Interviewer: The target is a tautomerase cis-CaaD-like domain-containing protein from leotiomyceta: MPRWLIQHSPNTLTPEEKSHLAQQITQAYVGFGLPAFYVQVHFIEQPAGTSFIGGEQHPNFVALTIYHLARTMTSDEQRQGFLKRIDAFLTPMFEPKGIDWEYFVTEAPRDLWKINGLAPPAAGSEEEKVWVRENRPVRF

The starting nanobody is: EVQLVESGGGLVQPGRSLTLSCAASGFISDIDSMGWYRQAPGKQRELVAAIGDDVTMYADSVKGRFTISRDNAKNSIYLQMNSLRPEDTALYYCAAFSLYSGDDYWGQGTQVTVSS

This is the structural model for those sequences.
Amino acid sequence: MPRWLIQHSPNTLTPEEKSHLAQQITQAYVGFGLPAFYVQVHFIEQPAGTSFIGGEQHPNFVALTIYHLARTMTSDEQRQGFLKRIDAFLTPMFEPKGIDWEYFVTEAPRDLWKINGLAPPAAGSEEEKVWVRENRPVRF
Amino acid sequence: EVQLVESGGGLVQPGRSLTLSCAASGFISDIDSMGWYRQAPGKQRELVAAIGDDVTMYADSVKGRFTISRDNAKNSIYLQMNSLRPEDTALYYCAAFSLYSGDDYWGQGTQVTVSS
Repeated sequence: MPRWLIQHSPNTLTPEEKSHLAQQITQAYVGFGLPAFYVQVHFIEQPAGTSFIGGEQHPNFVALTIYHLARTMTSDEQRQGFLKRIDAFLTPMFEPKGIDWEYFVTEAPRDLWKINGLAPPAAGSEEEKVWVRENRPVRF
Repeated sequence: EVQLVESGGGLVQPGRSLTLSCAASGFISDIDSMGWYRQAPGKQRELVAAIGDDVTMYADSVKGRFTISRDNAKNSIYLQMNSLRPEDTALYYCAAFSLYSGDDYWGQGTQVTVSS
């Protein structure tokens, strides 16, 4: 689990843009060593009249909430580097379209996490490498 | 600083094969993965294939036709492109990146043109 909840105004992102962004996000975590199926990217279109920014409807807004459990950042250098990585995903897509966007990252205890009733294997363990290769939860 | 140099692009006929190479030099200890991206005129740059320590990833449009590989001794990655189609025509970039350092490194690109 990295989980990206991407709430957006109606008609702000095309299906192709959503697919490309989801693939870029997934590639970054997989390149770091996570199983691909850990990475969730959910696009949530906000119906007209249901989202307000500063008390007003915003026709072109994206709010991202990024949840991490599989890995935890332990230094300011890691945190700033990760924010820079997020900006590299978002700025080229959003800024030319005049989108206003905001995100934050939240980390939760990994011991409160299950997939299909299984406790995910320890970070960097041989069991995690099996889950990477199989790209699914594996019972041992 | 990391420098990436691509080679192997060219003009080929549909159905033929081509191998791209990318050599990395400089300080590469913080790189999580390397990969290939491509950009056709008037389109967004898109992921083609990426390789990390234990995993490869491919765009759906190239699965089964393209294979990424890595030679750690030469700090190089390769893209074997088989069964090339006109829609594979693009400028192909080598890239290297890290999830937690936030730095991106890009080559200058190598042109691949698939036409009769």

Designer: Nothing here is measured; every structure and every effect on binding is a computed prediction.

Interviewer: Numbering each chain sequentially, take S98D/L99Y in the binder's CDR3. S98 has a backbone hydrogen bond with target R85, and L99 nestles among target A28, Y29, F32 and F82. Is predicted binding better or worse?

Designer: Far worse, and the mutant cannot be placed reliably. Tyrosine may be too bulky for that hydrophobic pocket, though neither change is isolated.

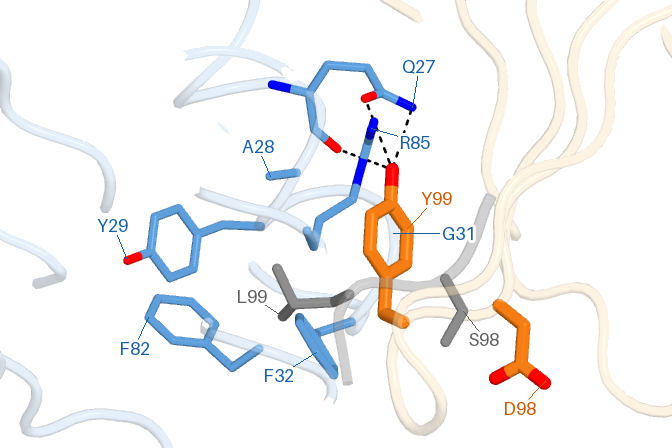
S98D/L99Y, with old side chains gray, new ones orange, and target residues including F32, F82 and R85 blue. Throughout, dashed lines are the polar contacts of just the one model drawn; some don't hold up in repeat predictions, and the text doesn't count them.

Interviewer: For S33Q/S101N, CDR1's S33 hydrogen-bonds to target Q27 and touches G31, while CDR3's S101 grazes target G81 and K84. A stronger or weaker predicted binder?

Designer: About equivalent, so the starting design remains the incumbent. Q33 keeps both contacts and N101 stays peripheral, which may explain the tolerance.

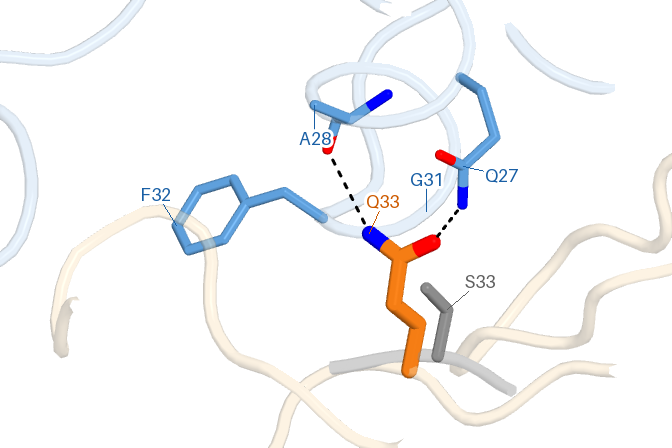
S33Q beside target Q27 and G31.

Interviewer: In G52S/D103Y, CDR2's G52 brushes target G31. CDR3's D103 has a salt bridge with target K84 and a backbone hydrogen bond with R85. Does modelled affinity rise?

Designer: No, it falls sharply. S52 rests against target G31, and Y103 keeps only the backbone bond. Losing the charge pair is a plausible cause.

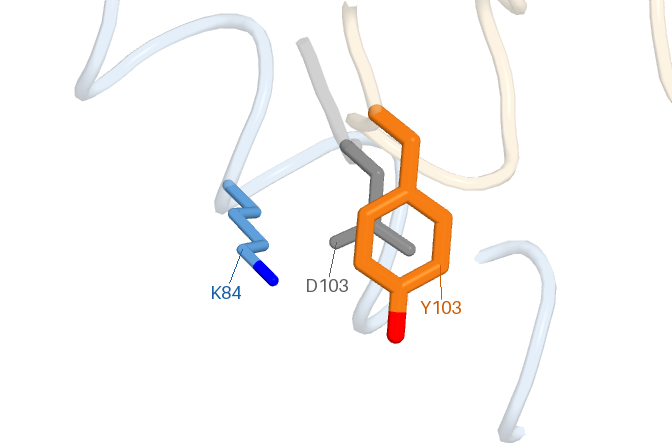
D103Y beside target K84.

Interviewer: F97E/L99Q changes CDR3's F97, lying against target Q27 and R85, and the pocket leucine. Does it disrupt predicted association?

Designer: Yes, severely, leaving no dependable binding position. Polar side chains probably substitute poorly for this hydrophobic pair.

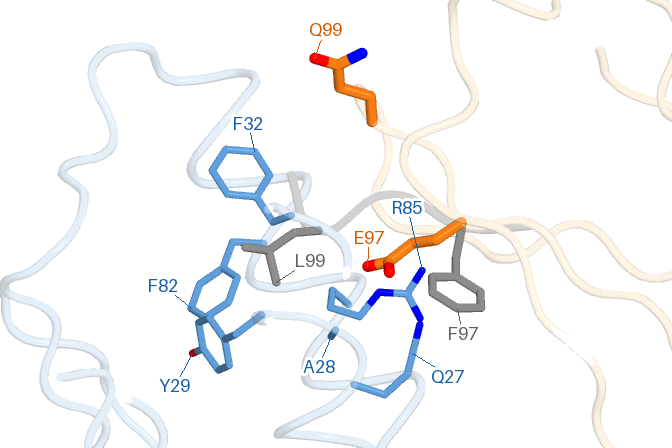
F97E/L99Q laid onto the earlier pose, near target Q27, F32, F82 and R85.

Interviewer: M57Y/L99F changes that leucine and CDR2's M57, which touches target T26 and Q27. Is binding predicted to be lost?

Designer: Yes, it declines steeply, and the placement is uncertain. Either ring might crowd a site that suits a slimmer side chain.

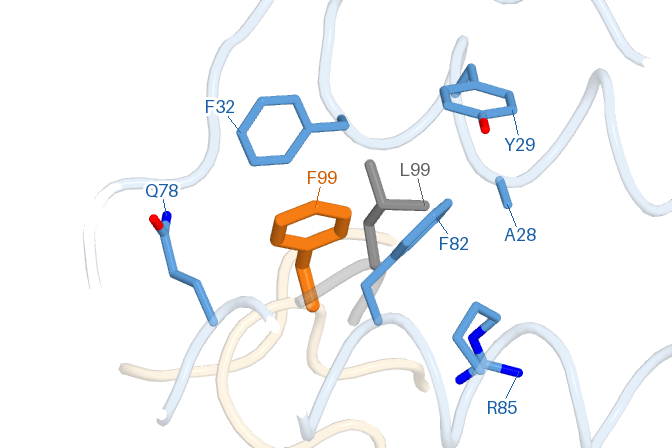
L99F laid onto the earlier pose, among target A28, Y29, F32 and F82.

Interviewer: In V55N/S98E, CDR2's V55 touches target V30, and S98 has its backbone bond with target R85. Does predicted binding stay intact?

Designer: Yes, and it improves, making this the incumbent. N55 hydrogen-bonds to the target's L34 backbone and touches V132, while E98 keeps the backbone bond. Framework Y37 gains target H20 and Q24. The new hydrogen bond may help, but I cannot credit one change.

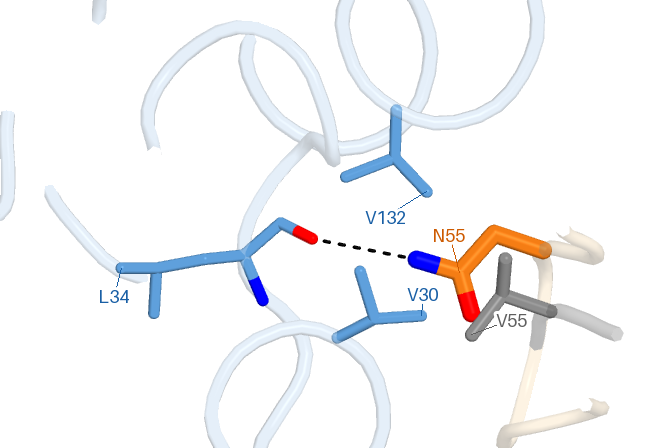
V55N with target V30, L34 and V132.

Interviewer: S101E/D103Y replaces residues that both now have backbone hydrogen bonds with target R85. Would you expect better or worse binding than the incumbent's?

Designer: Much worse. E101 only skims target G81, and Y103 leans on target K84. Both bonds disappear, probably loosening CDR3.

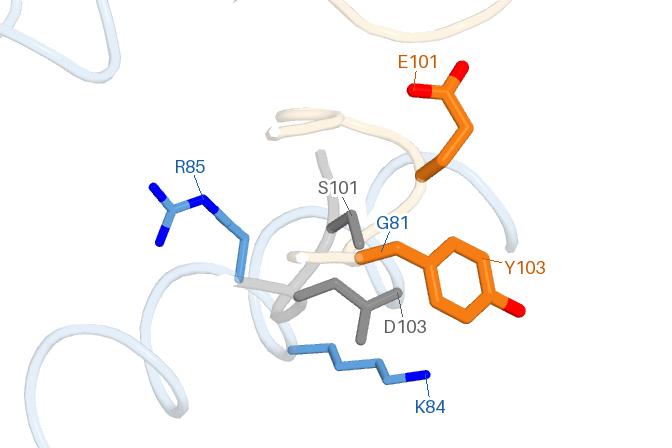
S101E/D103Y near target G81, K84 and R85.

Interviewer: For M34W/D104S, CDR1's M34 scarcely reaches target Q27, and CDR3's D104 forms a salt bridge with target R85. Stronger or weaker in the prediction?

Designer: Weaker. Neither new residue holds a steady contact, and binder S33 loses target Q27 and G31. The missing bridge may matter, as may tryptophan's bulk next to S33.

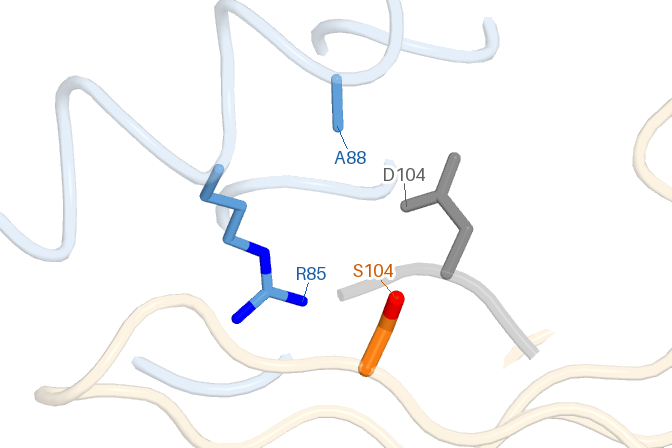
D104S near target R85 and A88.

Interviewer: D32K/L99F changes CDR1's D32, resting on target G31, and the pocket leucine. Is there a computed affinity gain?

Designer: No, a large reduction. K32 hardly reaches target G31, and binder Y37 loses target H20, Q24 and Q27. F99 keeps leucine's partners, so the contacts do not show whether it is responsible.

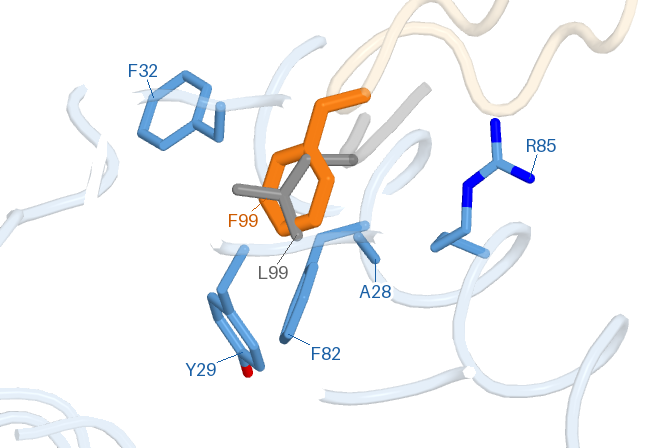
L99F among target A28, Y29, F32 and F82.

Interviewer: S101F/D104R alters two partners of target R85, one through a backbone bond and one through a salt bridge. Is modelled association disrupted?

Designer: Yes, badly, with no trustworthy arrangement of the complex. R104 would plausibly repel the target's arginine, and F101 adds bulk nearby.

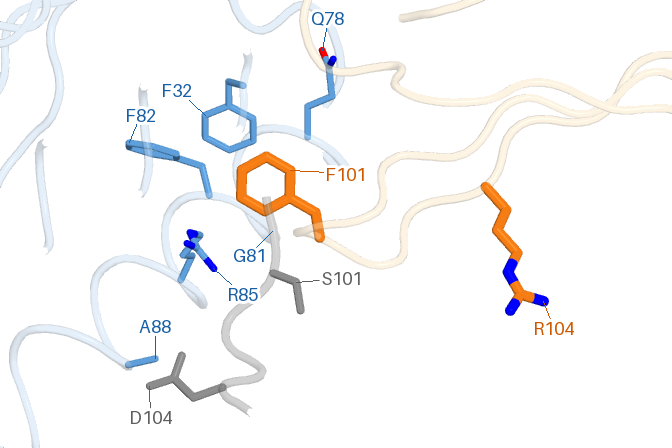
S101F/D104R near target G81, F82 and R85.

Interviewer: In S33N/D104S, S33 contacts target Q27 and G31, and D104 pairs with target R85. Do you expect lost binding?

Designer: Yes, a steep decline. N33 keeps the hydrogen bond to target Q27 and touches V30, but S104 disengages and the binder shifts. Binder D32 now pairs with target R85, apparently without compensating.

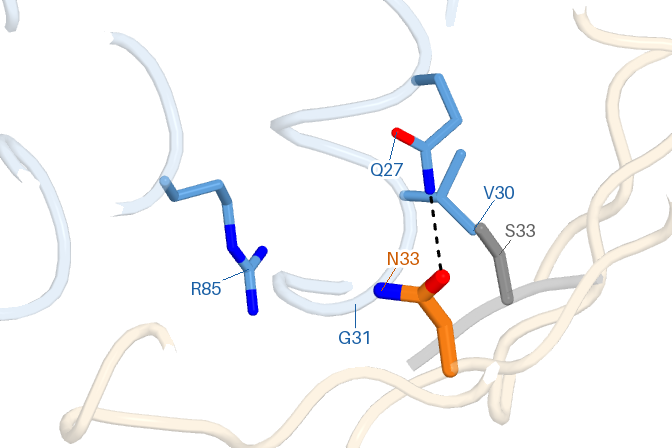
S33N with target Q27, V30 and G31.

Interviewer: M57F/D104N changes M57, now against target T26, Q27 and V30, and the same bridging aspartate. Is predicted binding left intact?

Designer: No, it is greatly impaired, and no clear placement emerges. Asparagine keeps aspartate's size without its charge, which may be the cost, though the rigid ring could contribute.

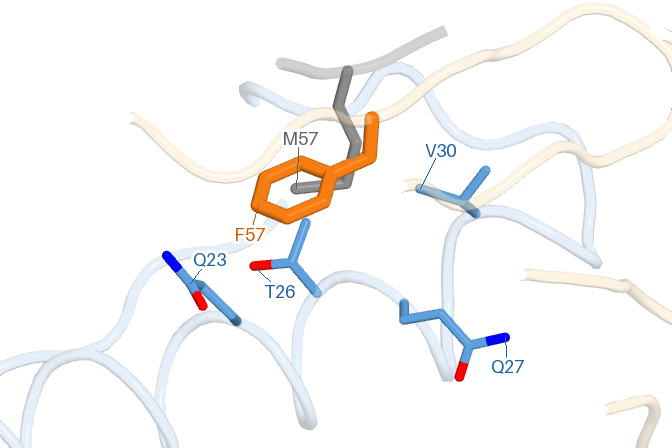
M57F near target Q23, T26, Q27 and V30.

Interviewer: For N55V/S101W, N55 contacts target L34 and V132, and S101 has its backbone bond with target R85. Better or worse computed binding?

Designer: Far worse, with the complex poorly defined. Valine cannot form a side-chain hydrogen bond, and tryptophan may crowd CDR3.

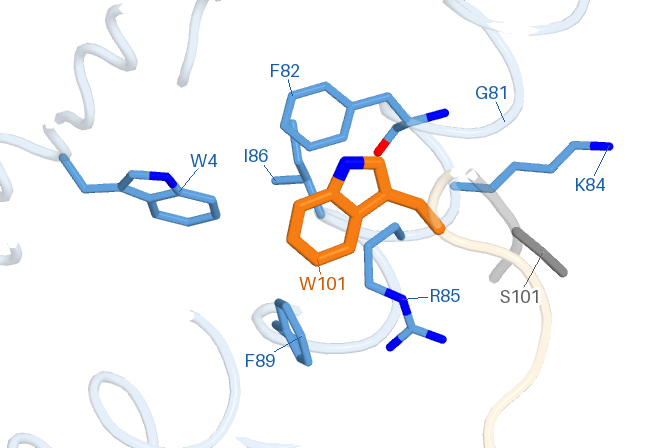
S101W laid onto the earlier pose, near target G81, K84 and R85.

Interviewer: D32S/N55Y changes D32, against target G31, and N55, against target L34 and V132. A stronger or weaker predicted binder?

Designer: Far stronger, and it becomes the incumbent. S32 hydrogen-bonds to the target's V30 backbone and bonds backbone to backbone with G31. Y55 lies against target T26 and A36, and framework Q44 and L47 gain hydrogen bonds with target P92 and H20. Small serine may allow a closer approach while tyrosine supplies a broad surface, though their shares are unknown.

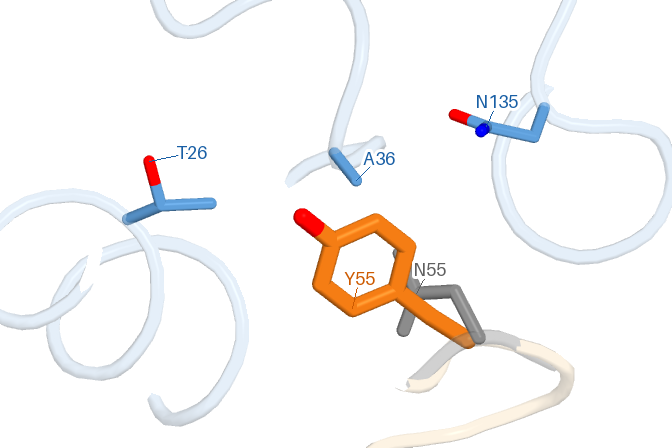
N55Y near target T26, A36 and N135, with the old binder laid onto the new pose.

Interviewer: In Y100L/D104E, CDR3's Y100 sits against target F32, M73, Q78 and F82, and D104 still pairs with target R85. Does predicted affinity increase?

Designer: No, it drops heavily. L100 loses target F82, and E104 merely grazes target R85 and A88. The bridge seems to depend on side-chain length as well as charge.

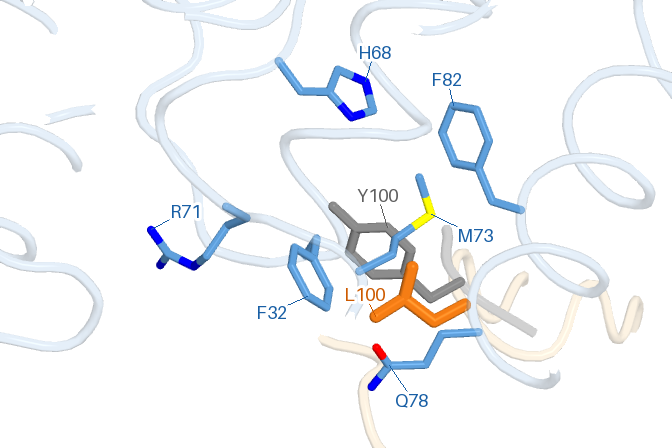
Y100L among target F32, M73, Q78 and F82.

Interviewer: For I31T/S101D, CDR1's I31 brushes target G31, and S101 now skims target G81 and K84. Does it disrupt computed association?

Designer: Yes, strongly. T31 meets target F32 and D101 gains a backbone bond with target R85, but binder S32 loses its bonds to target V30 and G31. That loss may outweigh the gains, though the contacts don't settle it.

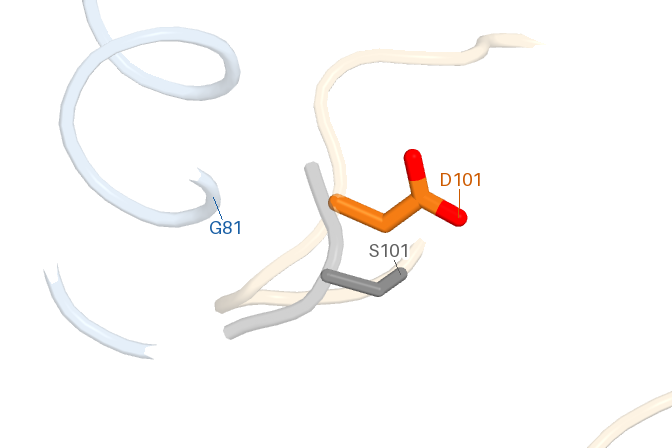
S101D beside target G81.

Interviewer: Which design is best overall?

Designer: D32S/V55Y/S98E relative to the start, with a confidently modelled interface and far better predicted binding: EVQLVESGGGLVQPGRSLTLSCAASGFISDISSMGWYRQAPGKQRELVAAIGDDYTMYADSVKGRFTISRDNAKNSIYLQMNSLRPEDTALYYCAAFELYSGDDYWGQGTQVTVSS

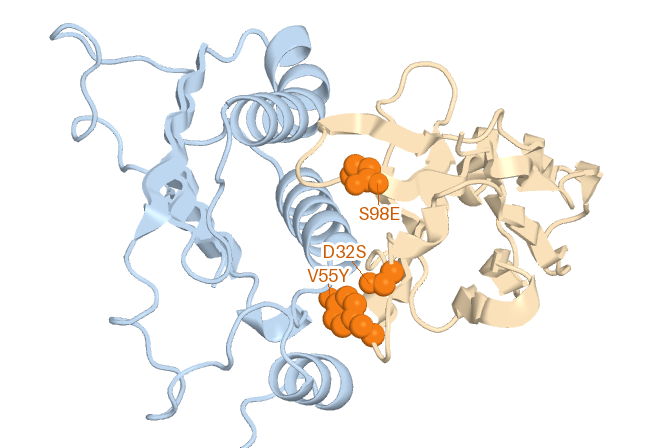
The final complex, target pale blue and binder pale orange, with the D32S/V55Y/S98E side chains as orange spheres.

Interviewer: What does this target want from a binder?

Designer: The predictions favor a hydrophobic CDR3 core: F97 against target Q27, R85 and F89, with L99 and aromatic Y100 around target F32 and F82. Beside it, they favor aspartates at 103 and 104, paired with target K84 and R85. Small, polar S32 and aromatic Y55 do well together, while flexible M57 and framework Y37 cover the target helix around Q27.

Since the changes come in pairs, single-position lessons are inferences. Still, the predictions favor avoiding aromatic or polar replacements at 99, rings at 57 and 103, bulky or acidic residues at 101, and replacements of D104, even glutamate.